Interviewer: How does a small protein grip a surface where aromatic rings and oily side chains lie among charged groups that prefer water? That is the problem this bacterial ATPase poses for a 78-residue minibinder.

The target sequence is: MAGQDFSTTISTDRTPQEAFAAVVDPRGWWSEHIDGATAEVGDQFTYYYMNDHRCTVELTEVVPGRRVVWRVLDNFFSFTADRTEWTGTDIVFDISETPEGSRLRFTHVGLVPEYECFDLCTKSWGFYVAVSLRELITTGKGRPNIRTADADLNQAPVKSVLGTRGAARS

The starting binder is: GPVDDMPNEEVLQTLGILQIMLRRAEGSLSPPKRRLLADVRALGAFDLEDGEFEDFLAASRELLKRGRSIAAAEAAAQ

Here is the predicted structure of the unmutated complex.
């Protein structure tokens, strides 16, 4: 974990346009449980992960083949004291051409080590960007969360270890 | 089992949430759960560079399985 904001970079042999197409399809790499539009400036969508994470973002910048910015308008975490840690942050995708294809730099501006969610969120972004999004770009299939299995699996394991989620309400 | 069937991408989120919730309850954890928290913290310090992601996921899955076993044993001890 370096510096202030979380950032990671991937390189592929696909074009900037192919990388851009994957970025604006977060149902293909982040979660199938996303409601709303994800492709144009002004679009808003809401991401869900069980009852533990919900966030609504607006696409504030969309430059085809070059750049996408999601502004987090609203965030809920069930498991952190400040449930809104992502609110007001920006999730930035910068795409550039390389001799071998393209490079994508992911930055979550405002996701800093002082946040309670930092370790969880940076590990998750590492997986979703460096593995799932990369695979969507290069093969056409990512590894997004699925709607039904998430509910079954997450409730069972977490509940069985903790007994209840009541401890997280403080 | 249920953890073995959990998609790899969900293992990360489940373990991370577990760590946060165990830390919040740290003063009231049973000894086995306190040791679980220590091991989850140690794994969370692991640097995920250079394709070691599969090893991290396998270790995460084993810790989740251990958590389920602890809970089952404690429930049975009533």
């Amino acid at each position: 974990m370096a510096g202030q904001d979380f950032s990671t970079t991937i390189s592929t042999d696909r074009t900037p346009q192919e990388a851009f197409a994957a970025v604006v399809d977060p149902r293909g790499w982040w979660s199938e449980h996303i409601d709303g539009a994800t492709a144009e400036v002004g679009d808003q969508f809401t991401y869900y992960y069980m009852n533990d994470h919900r966030c609504t973002v607006e696409l504030t910048e969309v430059v085809p083949g070059r750049r996408v910015v999601w502004r987090v308008l609203d965030n809920f975490f069930s498991f952190t004291a400040d449930r809104t840690e992502w609110t007001g942050t920006d999730i930035v995708f910068d795409i550039s051409e390389t001799p071998e294809g393209s490079r994508l730099r992911f930055t979550h501006v405002g996701l800093v080590p002082e946040y309670e969610c930092f370790d969880l969120c940076t590990k998750s972004w590492g997986f979703y960007v460096a593995v799932s999004l990369r695979e969507l770009i290069t093969t056409g299939k990512g590894r997004p969360n699925i709607r039904t299995a998430d509910a079954d699996l997450n409730q069972a394991p977490v509940k069985s270890v903790l007994g209840t989620r009541g401890a997280a309400r403080s | 089992g249920p953890v073995d069937d959990m998609p790899n991408e969900e293992v990360l989120q489940t373990l991370g949430i577990l760590q946060i919730m165990l830390r919040r309850a740290e003063g009231s954890l049973s000894p086995p759960k306190r040791r679980l928290l220590a091991d989850v913290r140690a794994l969370g310090a692991f640097d995920l560079e250079d394709g070691e992601f599969e090893d991290f996921l396998a270790a995460s899955r084993e810790l989740l399985k251990r958590g389920r076993s602890i809970a089952a044993a404690e429930a049975a001890a009533q």

Designer: It has to cover the oily parts without leaving buried polar groups unpaired. All structures and shifts in binding here are computed, not measured.

Interviewer: In the binder's first helix, Gln13 hydrogen-bonds to target Tyr47, Tyr128 and Asn145 and rests against Tyr49. Is glutamine 13 to tyrosine an improvement?

Designer: Yes, a large predicted improvement, and it becomes the parent sequence, the basis for further substitutions. Tyr13 hydrogen-bonds to target Tyr47 and His53 and nestles among Tyr49, His53, Phe79 and Leu120. It probably fills an aromatic pocket while satisfying its polar groups.

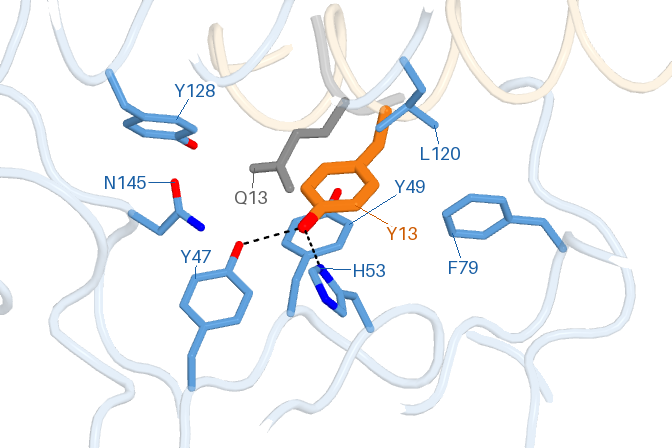
Glutamine 13 to tyrosine, with the old side chain gray, the new one orange, and target residues including Tyr47, Tyr49 and His53 blue. Dashes in these pictures mark polar contacts in a single prediction; a bond that most other predictions lack is treated as absent in the text.

Interviewer: The next round pairs tyrosine 13 to threonine, in that pocket, with arginine 23 to glutamate, where the arginine forms a salt bridge with target Asp119. Is this variant worse?

Designer: Yes, it is predicted to be worse, so the parent sequence stays. Thr13 reaches only target Tyr49, and Glu23 puts negative charge beside Asp119. Both lost packing and repulsion could contribute.

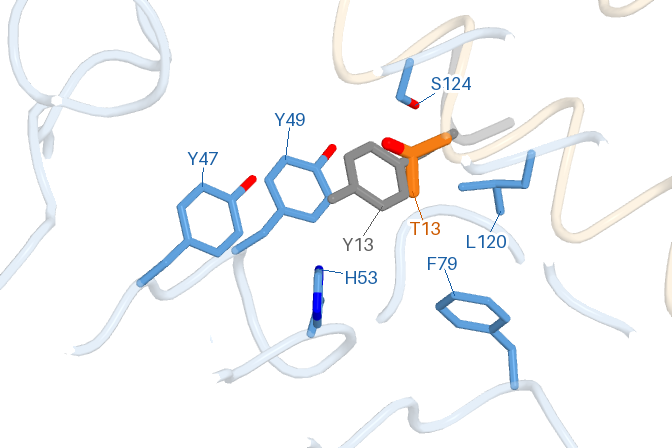
Tyrosine 13 to threonine, with target Tyr47, Tyr49 and His53.

Interviewer: Binder Arg68, in the third helix, has no stable partner in the parent sequence. How does arginine 68 to alanine change affinity?

Designer: It probably leaves it unchanged, by prediction, and is not kept. Alanine only grazes target Val161, and the long side chain seems dispensable.

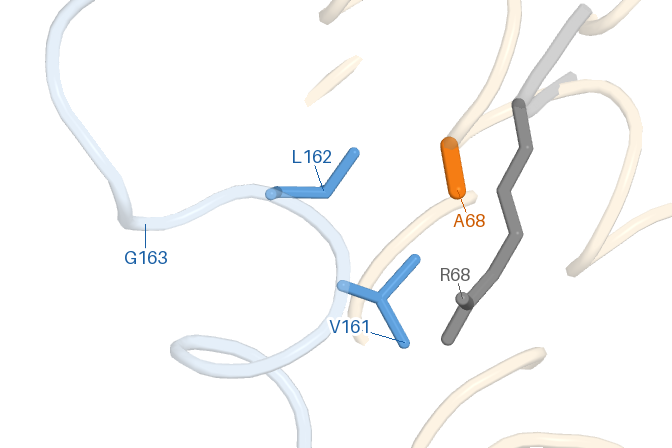
Arginine 68 to alanine, with target Val161 and Leu162.

Interviewer: In the same helix, Asp50 forms a salt bridge with target Arg134, and Phe53 lies against target Gly126, Ala130 and Val131. Imagine aspartate 50 to alanine with phenylalanine 53 to tyrosine. How would affinity compare?

Designer: Predicted affinity is higher, and both carry forward. Ala50 meets target Ala130, while Tyr53 hydrogen-bonds to the backbone of target Lys123 and Phe127. The binder's backbone at 44 and 46 also bonds to Lys123. A closer fit may outweigh the lost salt bridge, but neither substitution can take sole credit.

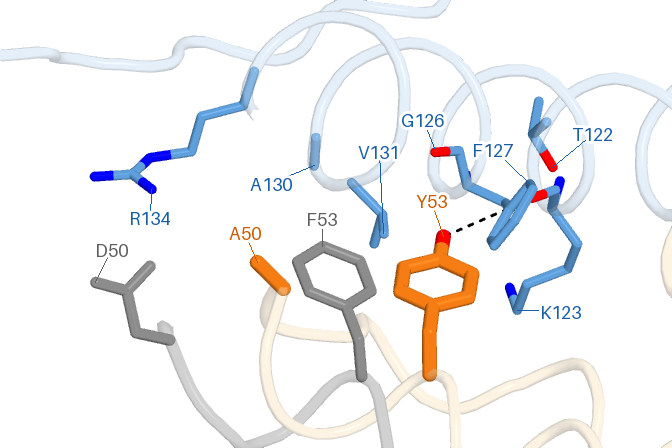
Aspartate 50 to alanine and phenylalanine 53 to tyrosine, with target Lys123, Phe127, Ala130 and Arg134.

Interviewer: Met6, in a binder loop, brushes target Val161, and first-helix Leu12 touches target Ser124 and Phe127. Describe the effect of methionine 6 to leucine with leucine 12 to isoleucine.

Designer: Predicted affinity falls, so neither stays. Leu6 finds target Leu153, and Ile12 keeps its partners and adds Lys123. Those contacts don't explain the decline, though isoleucine's branching near the backbone may suit the helix less.

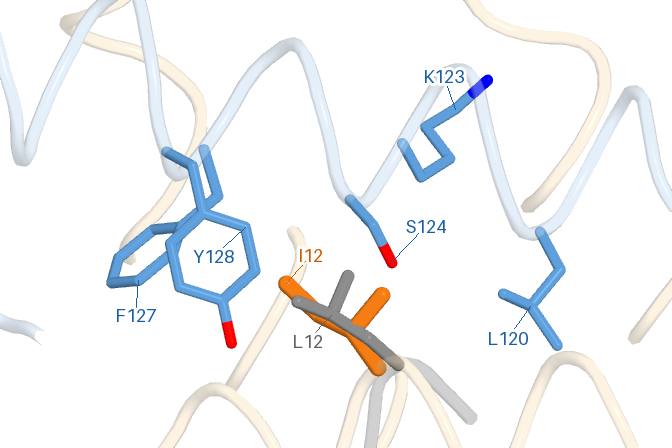
Leucine 12 to isoleucine, with target Lys123, Ser124 and Phe127.

Interviewer: Binder Tyr13 hydrogen-bonds to target Tyr47 and His53. Is tyrosine 13 to phenylalanine an improvement?

Designer: No, it is a predicted step backward, and tyrosine stays. The ring keeps the same neighbours but loses the hydrogen bonds, suggesting that the hydroxyl itself matters.

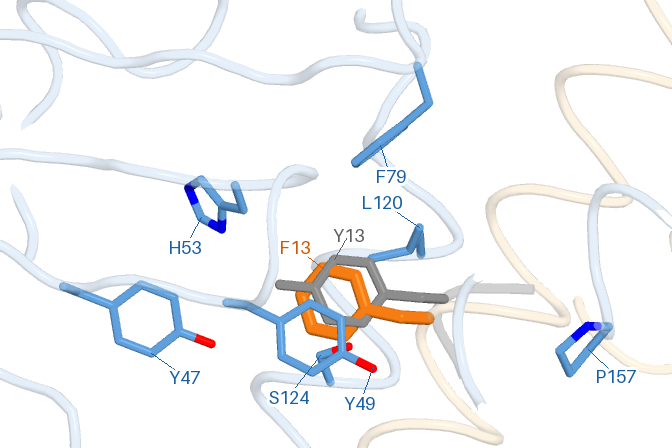
Tyrosine 13 to phenylalanine, with target Tyr47, His53 and Phe79.

Interviewer: The binder's first-helix Ile20 contacts target Phe79 and Glu116, and its loop residue Leu48 leans on target Lys123. Is isoleucine 20 to valine with leucine 48 to phenylalanine worse?

Designer: Yes, modelled binding is worse, and both are dropped. Val20 keeps its partners, but Phe48 shifts to target Gly126 and Phe127, and the binder's backbone bonds to Lys123 disappear. The ring may displace the loop, though the smaller valine could also cost something.

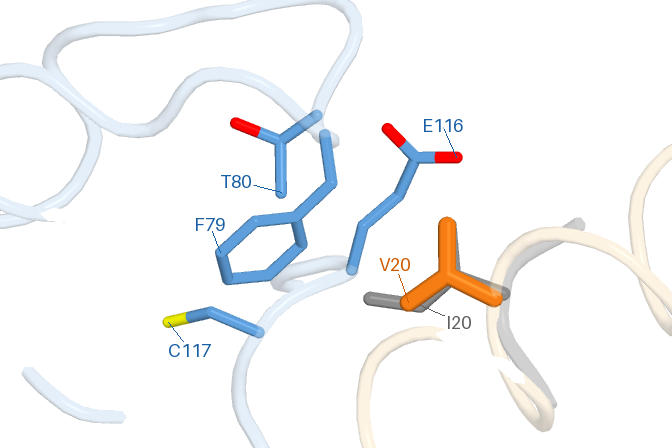
Isoleucine 20 to valine, with target Phe79 and Glu116.

Interviewer: Gly44, in the binder's second helix, bonds to target Lys123 through its backbone. What does glycine 44 to tyrosine do to affinity?

Designer: The prediction is that it probably raises it, and Tyr44 joins the parent sequence. The backbone bond survives, and the ring lies against target Asp119 and Lys123. Lysine's long hydrocarbon stem plausibly offers a surface that glycine cannot cover.

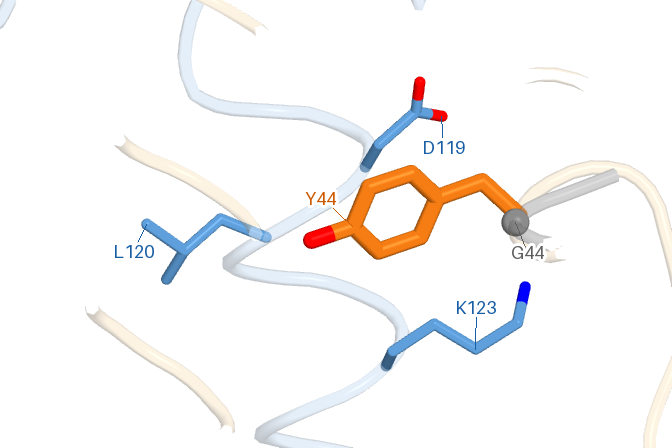
Glycine 44 to tyrosine, with target Asp119, Leu120 and Lys123.

Interviewer: Gly67, in the binder's third helix, just skims target Val161. Suppose the only difference is glycine 67 to alanine. How does affinity compare?

Designer: Computed affinity is comparable, and glycine remains. Alanine also only skims Val161, apparently burying too little to matter.

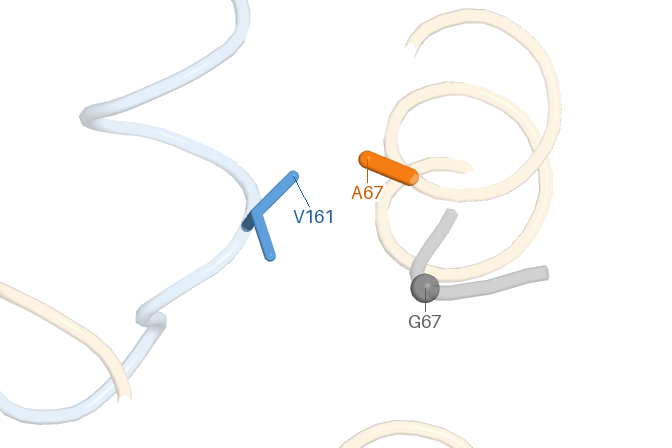
Glycine 67 to alanine, with target Val161.

Interviewer: Phe56, also in that helix, presses against target Lys123. Describe what follows from phenylalanine 56 to lysine.

Designer: Predicted affinity falls sharply, so phenylalanine stays. Lys56 makes no lasting target contact, and binder Glu9 and Leu12 lose some packing. The ring may both cover the target's lysine and brace the binder's helices.

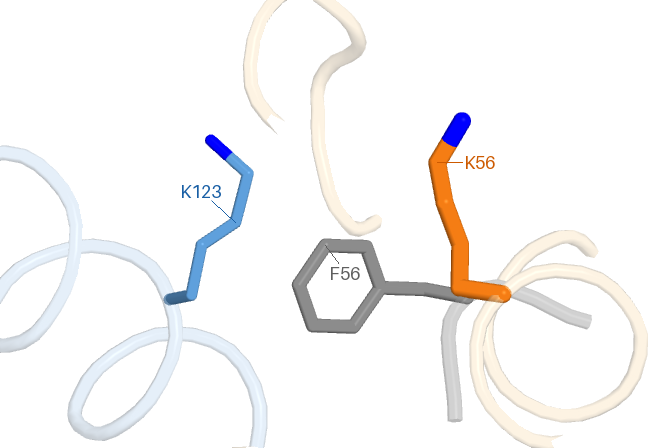
Phenylalanine 56 to lysine, with target Lys123.

Interviewer: In the binder's first helix, Glu9 touches target Tyr49 and Asn145, and Ile17 touches target Phe79. Does glutamate 9 to aspartate with isoleucine 17 to valine improve binding?

Designer: No, it is predicted to be on par, and the parent sequence stands. Both shorter residues keep their partners, and Val17 adds target Val158, which may explain the tolerance.

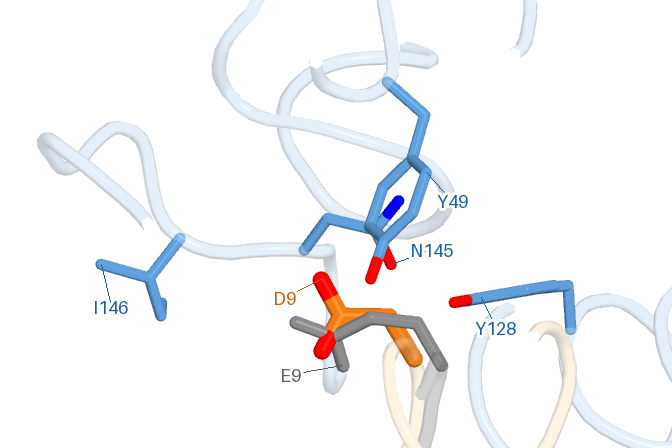
Glutamate 9 to aspartate, with target Tyr49 and Asn145.

Interviewer: Binder Tyr13 occupies the aromatic pocket, and Phe56 meets target Lys123. Is tyrosine 13 to alanine with phenylalanine 56 to leucine worse?

Designer: Yes, far worse in the prediction, and neither is kept. Leu56 still reaches Lys123, but Ala13 retains only target Tyr49. The emptied pocket is a likely cause, although this round cannot separate the substitutions.

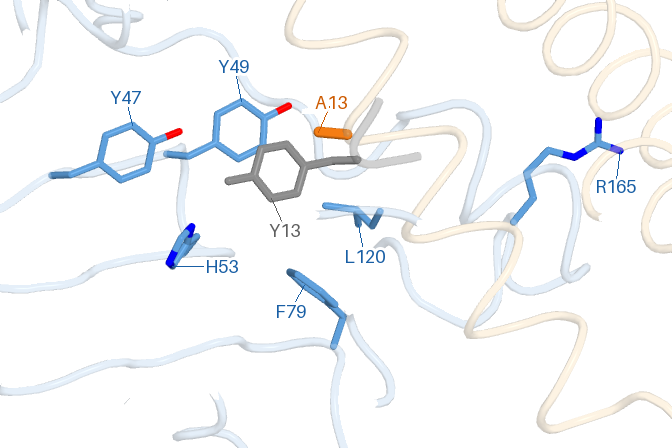
Tyrosine 13 to alanine, with target Tyr49, His53 and Phe79.

Interviewer: Binder Tyr53 now lies along target Lys123, Gly126, Phe127 and Val131. How does tyrosine 53 to leucine change affinity?

Designer: It is expected to lower it, so tyrosine remains. Leucine keeps the other partners but misses Lys123, and binder Ala50 loses target Ala130. A broad ring may span this target helix better.

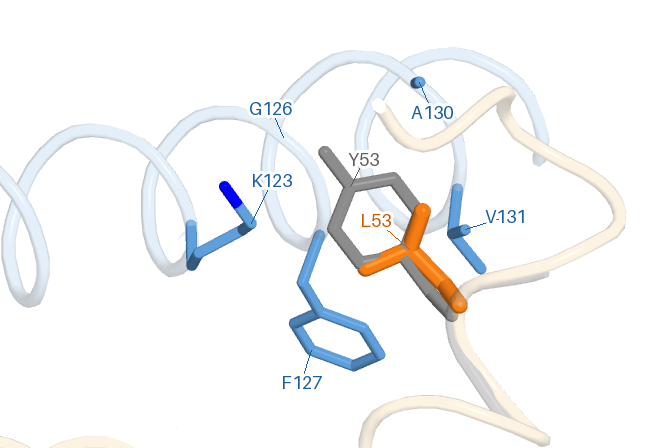
Tyrosine 53 to leucine, with target Lys123, Phe127 and Val131.

Interviewer: On the binder's first helix, Leu18 contacts target Leu162, while Arg24 pairs with target Glu116 and bonds to the backbone of Phe79. Imagine leucine 18 to asparagine with arginine 24 to isoleucine. How would that compare?

Designer: Modelled affinity is much lower, and the pair is discarded. Asn18 moves to target Ser160 and Val161, and Ile24 scarcely reaches the arginine's partners. Losing either the oily contact or the polar anchor could be responsible.

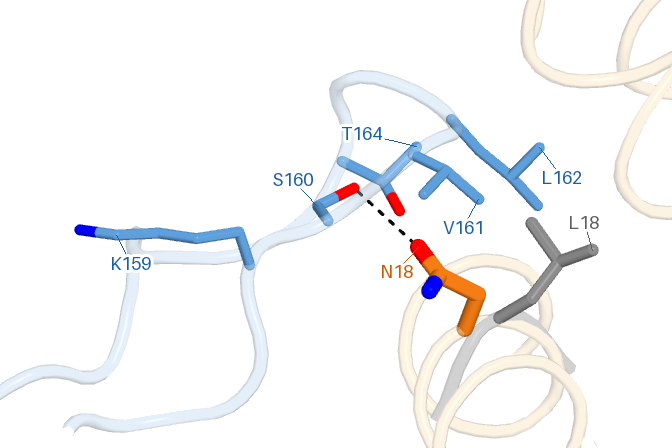
Leucine 18 to asparagine, with target Ser160, Val161 and Leu162.

Interviewer: Thr14, in that same helix, has no consistent partner, while binder Phe56 rests on target Lys123. Describe the result of threonine 14 to tyrosine with phenylalanine 56 to glutamine.

Designer: Predicted affinity drops steeply, and neither carries forward. Tyr14 gains target Met50 and Val158, but Gln56 lets go of Lys123. Given the earlier lysine result, I suspect position 56, without being able to clear Tyr14.

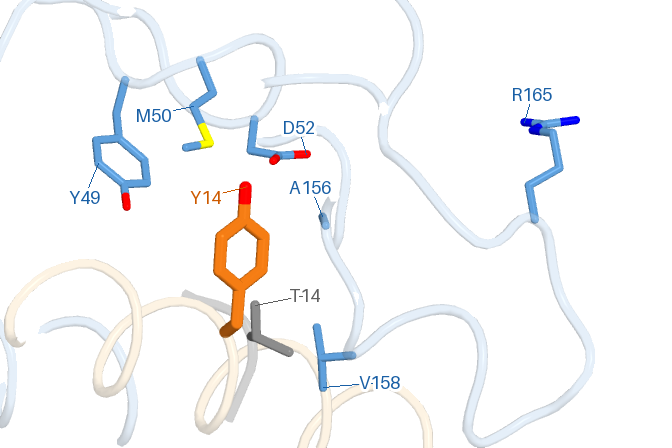
Threonine 14 to tyrosine, with target Met50 and Val158.

Interviewer: Return to binder Tyr53, against the target helix bearing Lys123 and Phe127. Is tyrosine 53 to phenylalanine an improvement?

Designer: No, predicted binding is level, and tyrosine stays. Phenylalanine touches target Gly126, Phe127 and Val131, just as leucine does, so ring shape probably matters more than the hydroxyl or reaching Lys123. This hints that Ala50 contributes to the earlier paired gain.

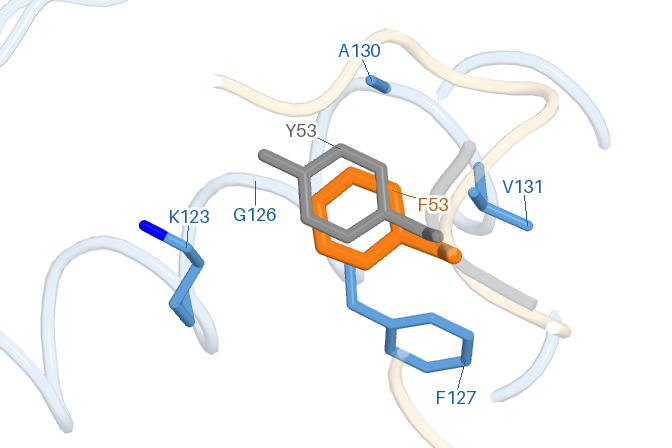
Tyrosine 53 to phenylalanine, with target Gly126, Phe127 and Val131.

Interviewer: Pro31, in the binder's second helix, makes no persistent target contact. Is proline 31 to lysine worse?

Designer: No, it is computed to be equivalent, and is not adopted. Lysine finds no partner either, presumably because it sits away from the interface.

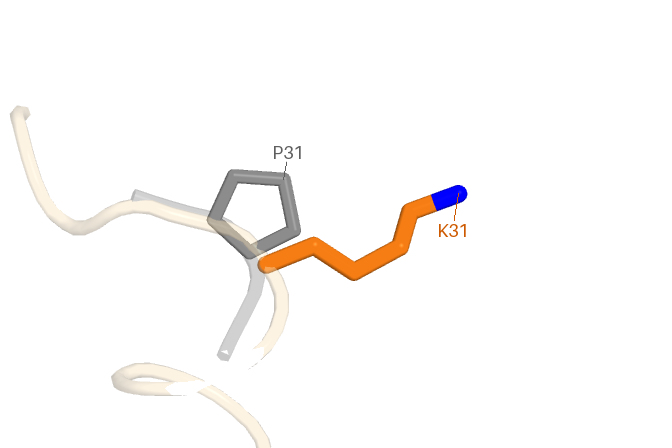
Proline 31 to lysine, with no target residue near enough to draw.

Interviewer: Which design comes out best overall?

Designer: The one combining glutamine 13 to tyrosine, glycine 44 to tyrosine, aspartate 50 to alanine and phenylalanine 53 to tyrosine. It is predicted to bind far better than the start, with a confidently modelled interface.

Its sequence is: GPVDDMPNEEVLYTLGILQIMLRRAEGSLSPPKRRLLADVRALYAFDLEAGEYEDFLAASRELLKRGRSIAAAEAAAQ

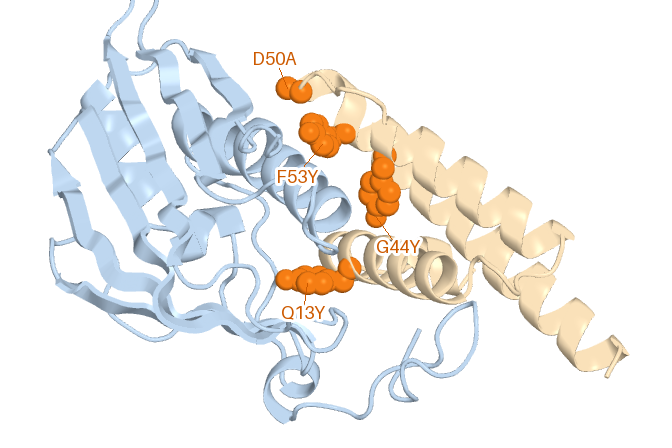
The whole final complex, with the target pale blue, the binder pale orange, and side chains that differ from the start as orange spheres.

Interviewer: What does this target want from a binder?

Designer: The predictions favor tyrosine at binder position 13, with its ring among target Tyr49, Phe79 and Leu120 and its hydroxyl reaching Tyr47 and His53. Around the target's Lys123 helix, they favor tyrosine at binder position 44, phenylalanine at 56 and either ring at 53, along with backbone hydrogen bonds from 44 and 46.

Paired substitutions give more tentative support to a small residue at binder position 50, leucines at 12, 18 and 48, isoleucine at 20, and arginine at 24 facing target Glu116. Positions 31, 67 and 68 tolerate the changes tried, as do 9 and 17 when shortened together. The predictions argue against shrinking residue 13 or removing its hydroxyl, putting leucine at 53, making 56 charged or polar, and, less certainly, placing negative charge beside target Asp119.